Mutating a minibinder against an archaeal HIT family protein

The target was a HIT family protein from Candidatus Bathyarchaeota: MAEESCIFCRIAEKKASASIVYEDNVAMAFLDIHPLNEGHTLVIPKRHYAFIYEVPEEEVAHLYKLVKKVALAVKKSVKPGGITIAQQNERAAGQDIFHVHVHVIPRYEGQKLPRFEEVQEVGRARLDEVAKKLKQHI

The starting design was a 69-residue helical minibinder: QSVRERLRRAIRQVRRVLREGIGMRWNYYFFVRAYVRLKKSVKGDPEARRLFRELERLLEELYREIEEQ

The predicted pose of the binder on its target:
């Protein structure tokens, strides 16, 4: 089920661009355009579910198998010290786009937090290069 | 939802995290993402610009609190 105003639905329907890392019939993974670190990937169901509570259990299981696959690809591609996996539900928990998405974020020991003024959107060409690296290990 | 309302909500959320002191580092990541989106939306509206500067002050305070841990 698609929502016309949902950016993730539009990406799933190929009506908006994304640097896709993996895709199957029910889920996809693509790079975040405001990455916390290079390789920061989002994993989403293609169907529009606002919150995890709405996702059928078998689809949750499928989604998390992809999350694991993506985490392994990120480890191999950018060699982080660790991986943060996070998913937020509802505004109080910090959810900003109401389509289930799981963050897979490479982290580095001792890395200083970026100053908020320094964070920028990453261009499509760079994201496509990173996606190519991740695809090699997925 | 208007830019002003989005800014006021962001401000309330940062203030809550500063007050509670729980999850500061994790929430900072997501506040920064909201900040980047809001920065693009703030133009020609003095009240929105004022709210945006308040958000910046709060993010600076949160950053310093995290770095002091």
């Amino acid at each position: 089920m698609a929502e016309e105003s949902c950016i993730f639905c539009r990406i799933a329907e190929k009506k908006a661009s994304a640097s896709i890392v993996y895709e199957d019939n029910v889920a996809m993974a693509f790079l975040d355009i405001h990455p916390l670190n290079e390789g920061h990937t989002l994993v989403i169901p293609k169907r529009h579910y606002a919150f995890i509570y709405e996702v059928p259990e078998e689809e949750v299981a499928h989604l998390y198998k992809l999350v694991k696959k993506v985490a392994l690809a990120v480890k191999k591609s950018v060699k982080p010290g660790g991986i943060t996996i996070a998913q937020q539900n509802e505004r109080a928990a910090g959810q900003d786009i109401f389509h289930v998405h799981v963050h897979v974020i490479p982290r580095y020991e001792g890395q200083k937090l970026p100053r908020f003024e320094e964070v920028q959107e990453v261009g499509r060409a760079r994201l496509d290069e990173v996606a190519k690296k991740l695809k090699q290990h997925i | 939802q208007s830019v002003r309302e989005r800014l006021r909500r962001a401000i309330r959320q940062v203030r809550r995290v500063l007050r509670e002191g729980i999850g500061m580092r994790w929430n900072y990541y997501f506040f920064v993402r909201a900040y980047v989106r809001l920065k693009k939306s703030v133009k020609g509206d003095p009240e929105a610009r004022r709210l945006f500067r308040e958000l910046e002050r709060l993010l600076e305070e949160l950053y310093r609190e995290i770095e002091e841990q």

The site consisted mostly of target loops, along with strand residues such as T84, A86 and H103. The target offered nonpolar surface at L36, L113, P114, F116 and V119, and acidic groups at D32, D96 and E121. The binder's second helix made most of the contacts, while its first helix met target R91 and its third lay against target L113 to F116.

All structures here were modeled, so every effect on binding is a prediction rather than a measurement. Each variant was made from the best design so far, called the template, and compared with it.

In the computational screen, Y29L with Y35R was predicted to strengthen binding. Both positions lay on the second helix. Binder Y29 had rested against target L36, R107 and L113, and the smaller leucine traded R107 for P114, giving it wholly nonpolar partners. Binder R35 kept the tyrosine's contact with target F116 and added a hydrogen bond to its backbone. Either mutation could have supplied the gain, and both entered the template.

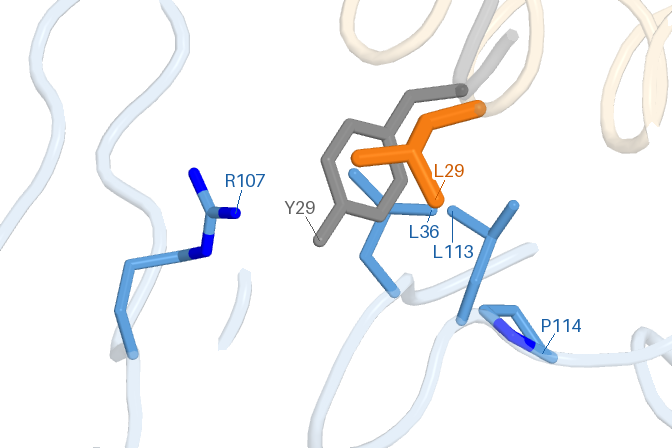
Y29L is shown with the old side chain in gray, the new one in orange, and target L36, R107, L113 and P114 in blue. The close-ups each come from a single predicted structure, whose polar contacts are dashed; the description keeps to bonds found in a majority of the models.

The variant V36M with R37Y was classed as strongly reducing predicted affinity. On the second helix, methionine still touched target H34 and V119 but lost Q120. Tyrosine stayed against target H34 but could not replace the arginine's salt bridge to D96. The missing charge pair, the extra bulk at position 36, or both may have been responsible. The template was kept.

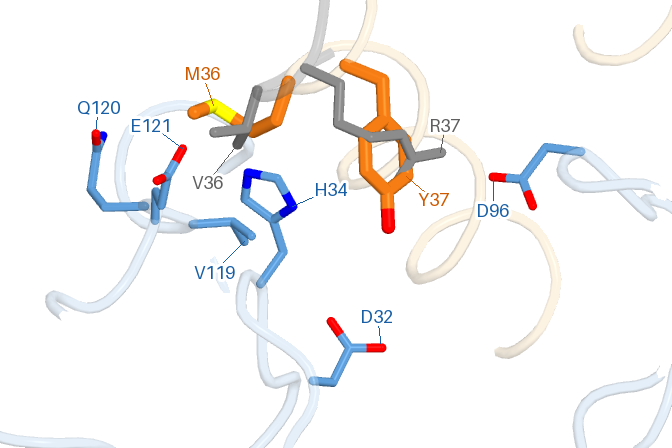
V36M and R37Y are shown with target D32, H34, D96, V119, Q120 and E121.

R9W with F30M was flagged by the modeling as probably tighter than the template. On the first helix, binder R9 had placed its positive charge beside target R91. Tryptophan removed that pairing, hydrogen-bonded to the R91 backbone and spread its ring across target R91, G94, Q95 and D96. Binder R6 gained a salt bridge to D96, though it also approached R91. On the second helix, M30 kept the phenylalanine's contact with target H103 but lost L36. The tryptophan offered a plausible explanation but was never tested alone. Both mutations were carried forward.

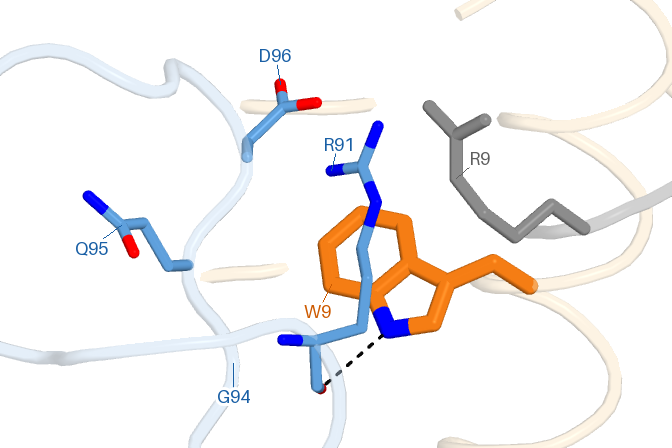
R9W is shown with target R91, G94, Q95 and D96.

With A34T and V36A on the binder, predicted binding went up against the template. Binder A34 had only grazed target D96, whereas the threonine hydroxyl formed a hydrogen bond to it. Further along the second helix, alanine reached target H34 and V119 just as valine had. Together with the earlier methionine result, this suggested that position 36 suited a small side chain. Both mutations joined the template.

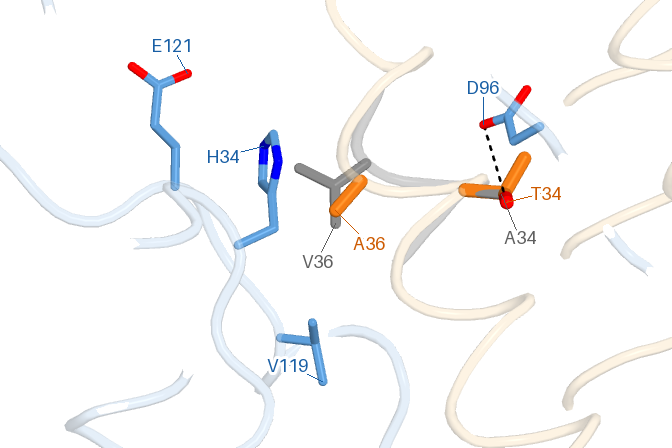
V36A and A34T are shown with target H34, D96, V119 and E121.

For R12E with R33K, the predicted call was no real change in binding, and neither was kept. Position 12, on the first helix, had no stable target contact with either charge. On the second helix, lysine reproduced the arginine's salt bridge to target D32, its hydrogen bond to the H34 backbone and its contacts with L36 and H40. One long basic side chain apparently served as well as the other.

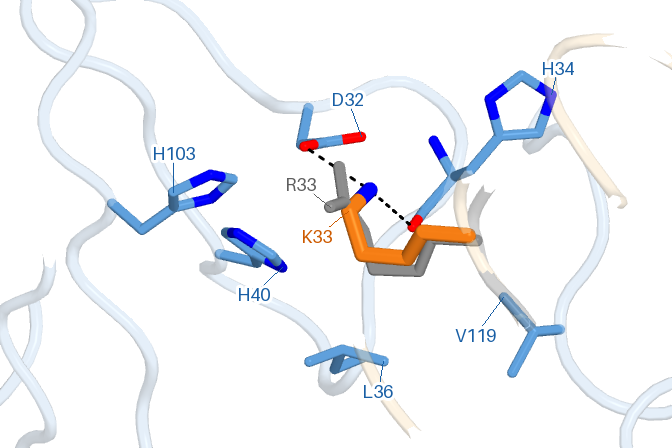
R33K is shown with target D32, H34, L36, H40, H103 and V119.

The screen predicted that R33K with E60Q would leave binding about the same, so the template stood. Lysine again preserved the contacts of position 33. On the third helix, binder E60 had formed a salt bridge with target R115, while the neutral glutamine only brushed R115 and F116. That charge pair seemed to contribute little, as is common when water competes for charged groups.

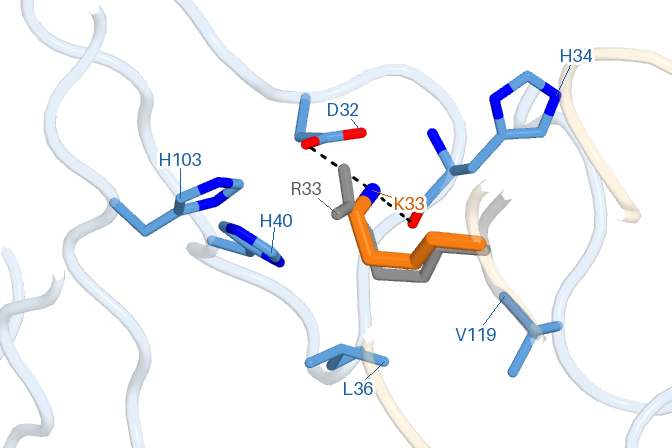
R33K is shown among target D32, H34, L36, H40, H103 and V119.

Q13D with V32A received a computed classification of affinity-neutral and was set aside. Position 13, on the first helix, stayed at the fringe of target R91, and alanine on the second helix retained the valine's contacts with target F116 and V119. Binder R6 lost its salt bridge to target D96, along with its closeness to R91, and binder W9 lost its backbone hydrogen bond. Neither bond therefore appeared essential.

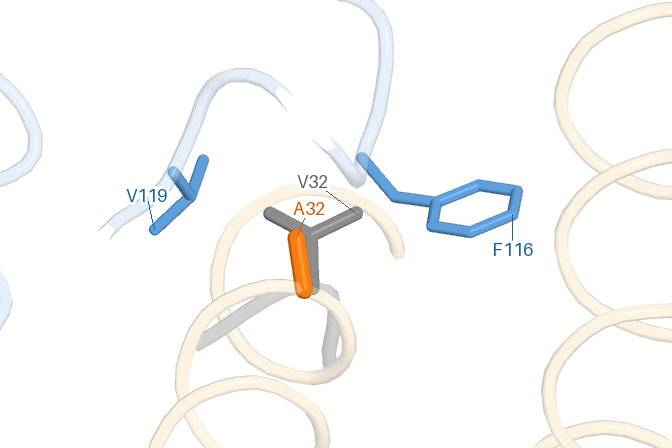
V32A is shown with target F116 and V119.

The modeling flagged R6K with L29W as probably looser than the template, and neither was adopted. Lysine on the first helix lost the arginine's salt bridge to target D96. Tryptophan kept the leucine's contacts with target L36, L113 and P114 and added Q111, but binder W26, R33 and R37 lost touch with target T84, H40 and I97, respectively. A large ring at position 29 may have disturbed how the second helix sat, consistent with the earlier gain when tyrosine was removed.

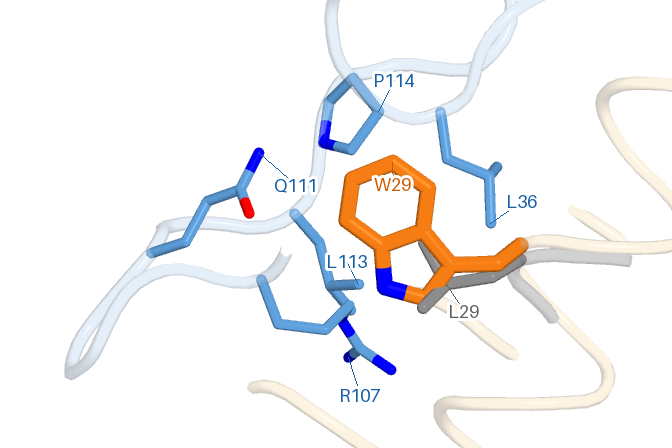
L29W is shown with target L36, R107, Q111, L113 and P114.

With R16E and T34F on the binder, predicted binding was flat, and the template remained. Binder R16, on the first helix, had scarcely reached target A92, and glutamate made no lasting contact. Phenylalanine replaced the threonine's hydrogen bond to target D96 with simple packing. Either that bond was dispensable or the ring made up for it.

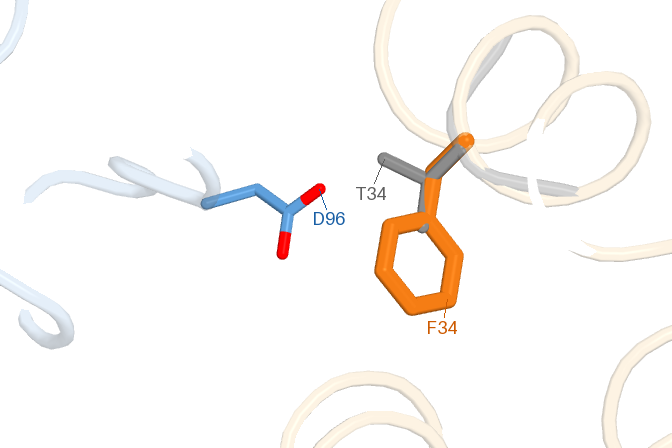
T34F is shown with target D96.

The prediction for Q13D with Y28F was reduced binding, and the pair was dropped. On the second helix, binder Y28 had leaned on target L113 and hydrogen-bonded to the backbone of P114 and F116. Phenylalanine, lacking the hydroxyl, kept only the L113 contact. Q13D and the same losses at binder R6 and W9 had already appeared in a neutral variant, which pointed to the missing hydroxyl as the likelier cause.

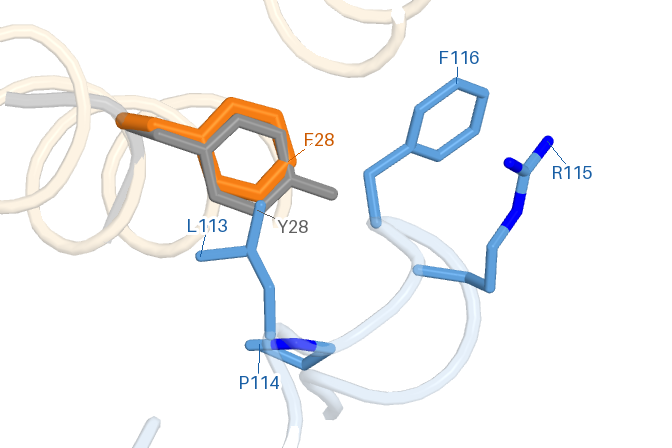
Y28F is shown with target L113, P114, R115 and F116.

In the screen, Q13A with R33Q was predicted to leave binding essentially unchanged and was not retained. Alanine gave up marginal contacts with target R91 and A92. Glutamine at position 33 replaced the salt bridge to target D32 with a hydrogen bond and still reached the H34 backbone and L36, though not H40. Hydrogen bonding thus seemed sufficient there without a positive charge.

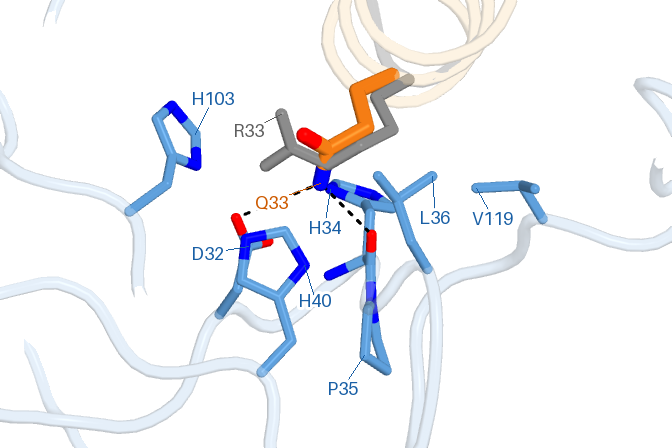
R33Q is shown with target D32, H34, P35, L36, H40, H103 and V119.

R33K with K40G was classed as neutral for predicted affinity, leaving the template as it was. Lysine once more stood in for arginine at position 33. Glycine, further along the second helix, removed the salt bridge between binder K40 and target E121, suggesting that this charge pair also carried little weight.

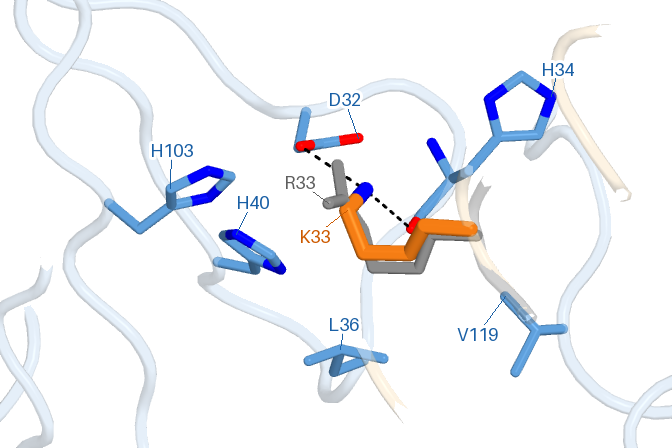
R33K is shown beside target D32, H34, L36, H40, H103 and V119.

Q1G with Y63P was flagged in the modeling as probably far looser than the template and was discarded. Binder Q1, at the chain's start, had hydrogen-bonded to target R91, and Y63 on the third helix had lain against target L113 and R115. The variant could not be placed reliably on the target, so its contacts were unknown. Proline removes the aromatic ring and tends to break helices, which made it a reasonable suspect.

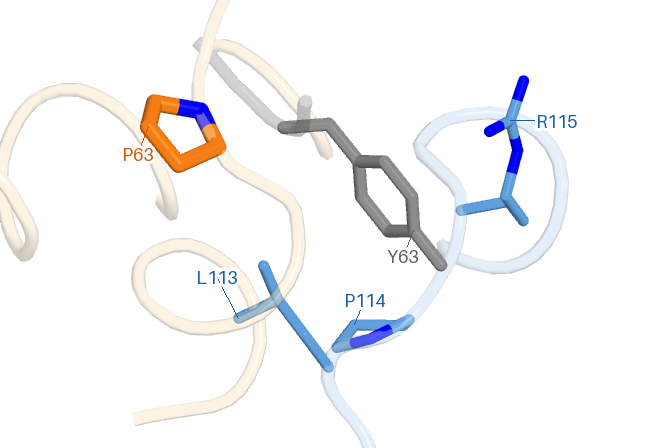
Y63P is shown with target L113, P114 and R115, with the variant superimposed on the template's pose.

With E56I and L59H on the binder's third helix, predicted binding fell sharply, and the template was kept. Isoleucine touched target F116 as glutamate had, while histidine lost the leucine's faint contact with it. The bonds lost at binder R6 and W9 had been expendable before, so the contacts did not explain so large a drop. A polar histidine might have upset packing between the binder's own helices.

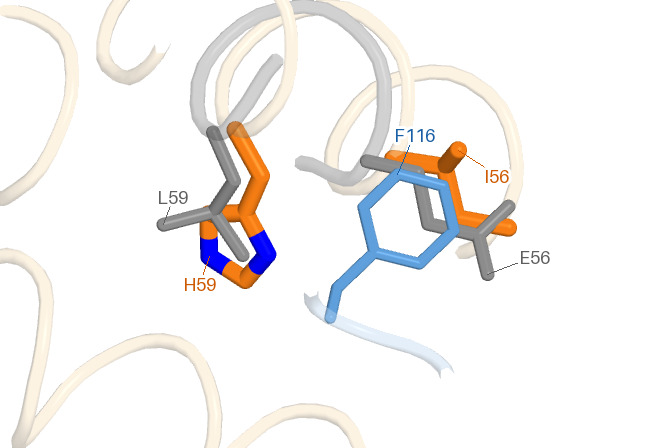
E56I and L59H are shown with target F116.

For Y63V with E67K, the predicted call was greatly reduced binding, and neither was carried forward. On the third helix, valine lost the tyrosine's contacts with target L113 and R115, and lysine lost the glutamate's slight contact with L113. Binder R6 and W9 also let go of target D96 and Q95, respectively. Valine is short and poorly suited to helices, and this result, like the proline one, suggested a role for the ring at position 63, although neither variant isolated it.

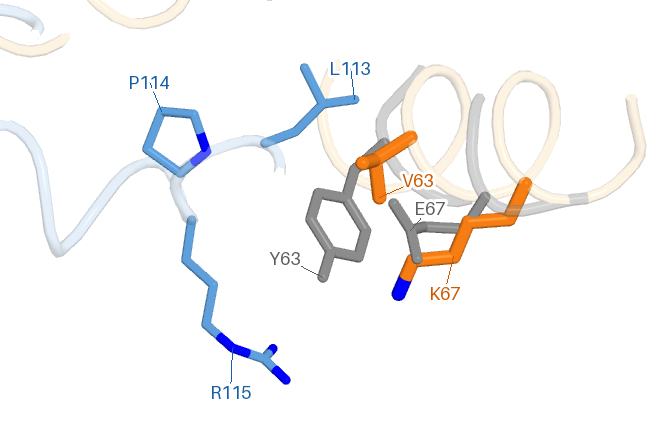
Y63V and E67K are shown with target L113, P114 and R115.

The screen predicted that Q1R with Y28L would weaken binding, so the template stayed. Arginine exchanged the glutamine's hydrogen bond to target R91 for one to the D96 backbone, and lay against R91 despite their like charges. Leucine kept contact with target L113 but lost the hydrogen bonds to the P114 and F116 backbone. This echoed Y28F and again implicated the tyrosine hydroxyl, though repulsion at position 1 may have contributed.

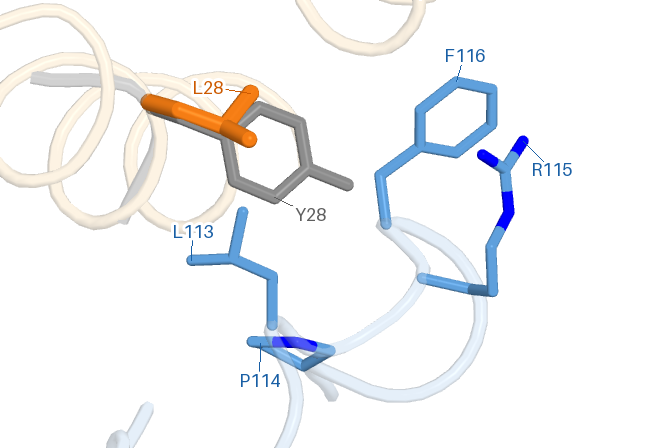
Y28L is shown with target L113, P114, R115 and F116.

The best design overall carried R9W, Y29L, F30M, A34T, Y35R and V36A. It was predicted to bind far better than the starting design, and its interface was modeled with confidence. Its sequence was: QSVRERLRWAIRQVRRVLREGIGMRWNYLMFVRTRARLKKSVKGDPEARRLFRELERLLEELYREIEEQ

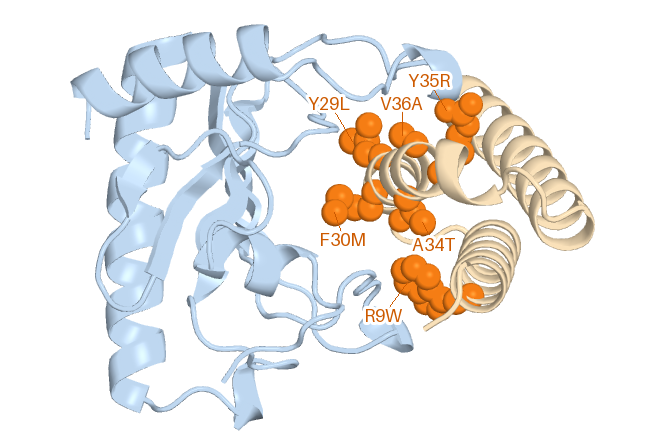
The final complex is shown with the target in pale blue, the binder in pale orange, and side chains that differ from the start as orange spheres.

Because mutations came in pairs, the lessons for single positions remained inferences. The predictions favored a binder that held the target's L113 to F116 loop with two tyrosines, Y28 hydrogen-bonding to its backbone and Y63 covering L113 and R115. They also favored a broad aromatic at binder position 9 against target R91 and G94 to D96, a moderate aliphatic side chain at 29, a small one at 36, and arginine at 37 paired with target D96. Binder M30, T34 and R35 arrived in improved variants, though phenylalanine also served at 34. Binder position 33 accepted arginine, lysine or glutamine facing target D32, and the salt bridges from binder K40 and E60 appeared optional. The predictions disfavored removing the hydroxyl at 28, adding bulk at 29 or 36, giving up the charge at 37, putting proline or valine at 63, and combining E56I with L59H.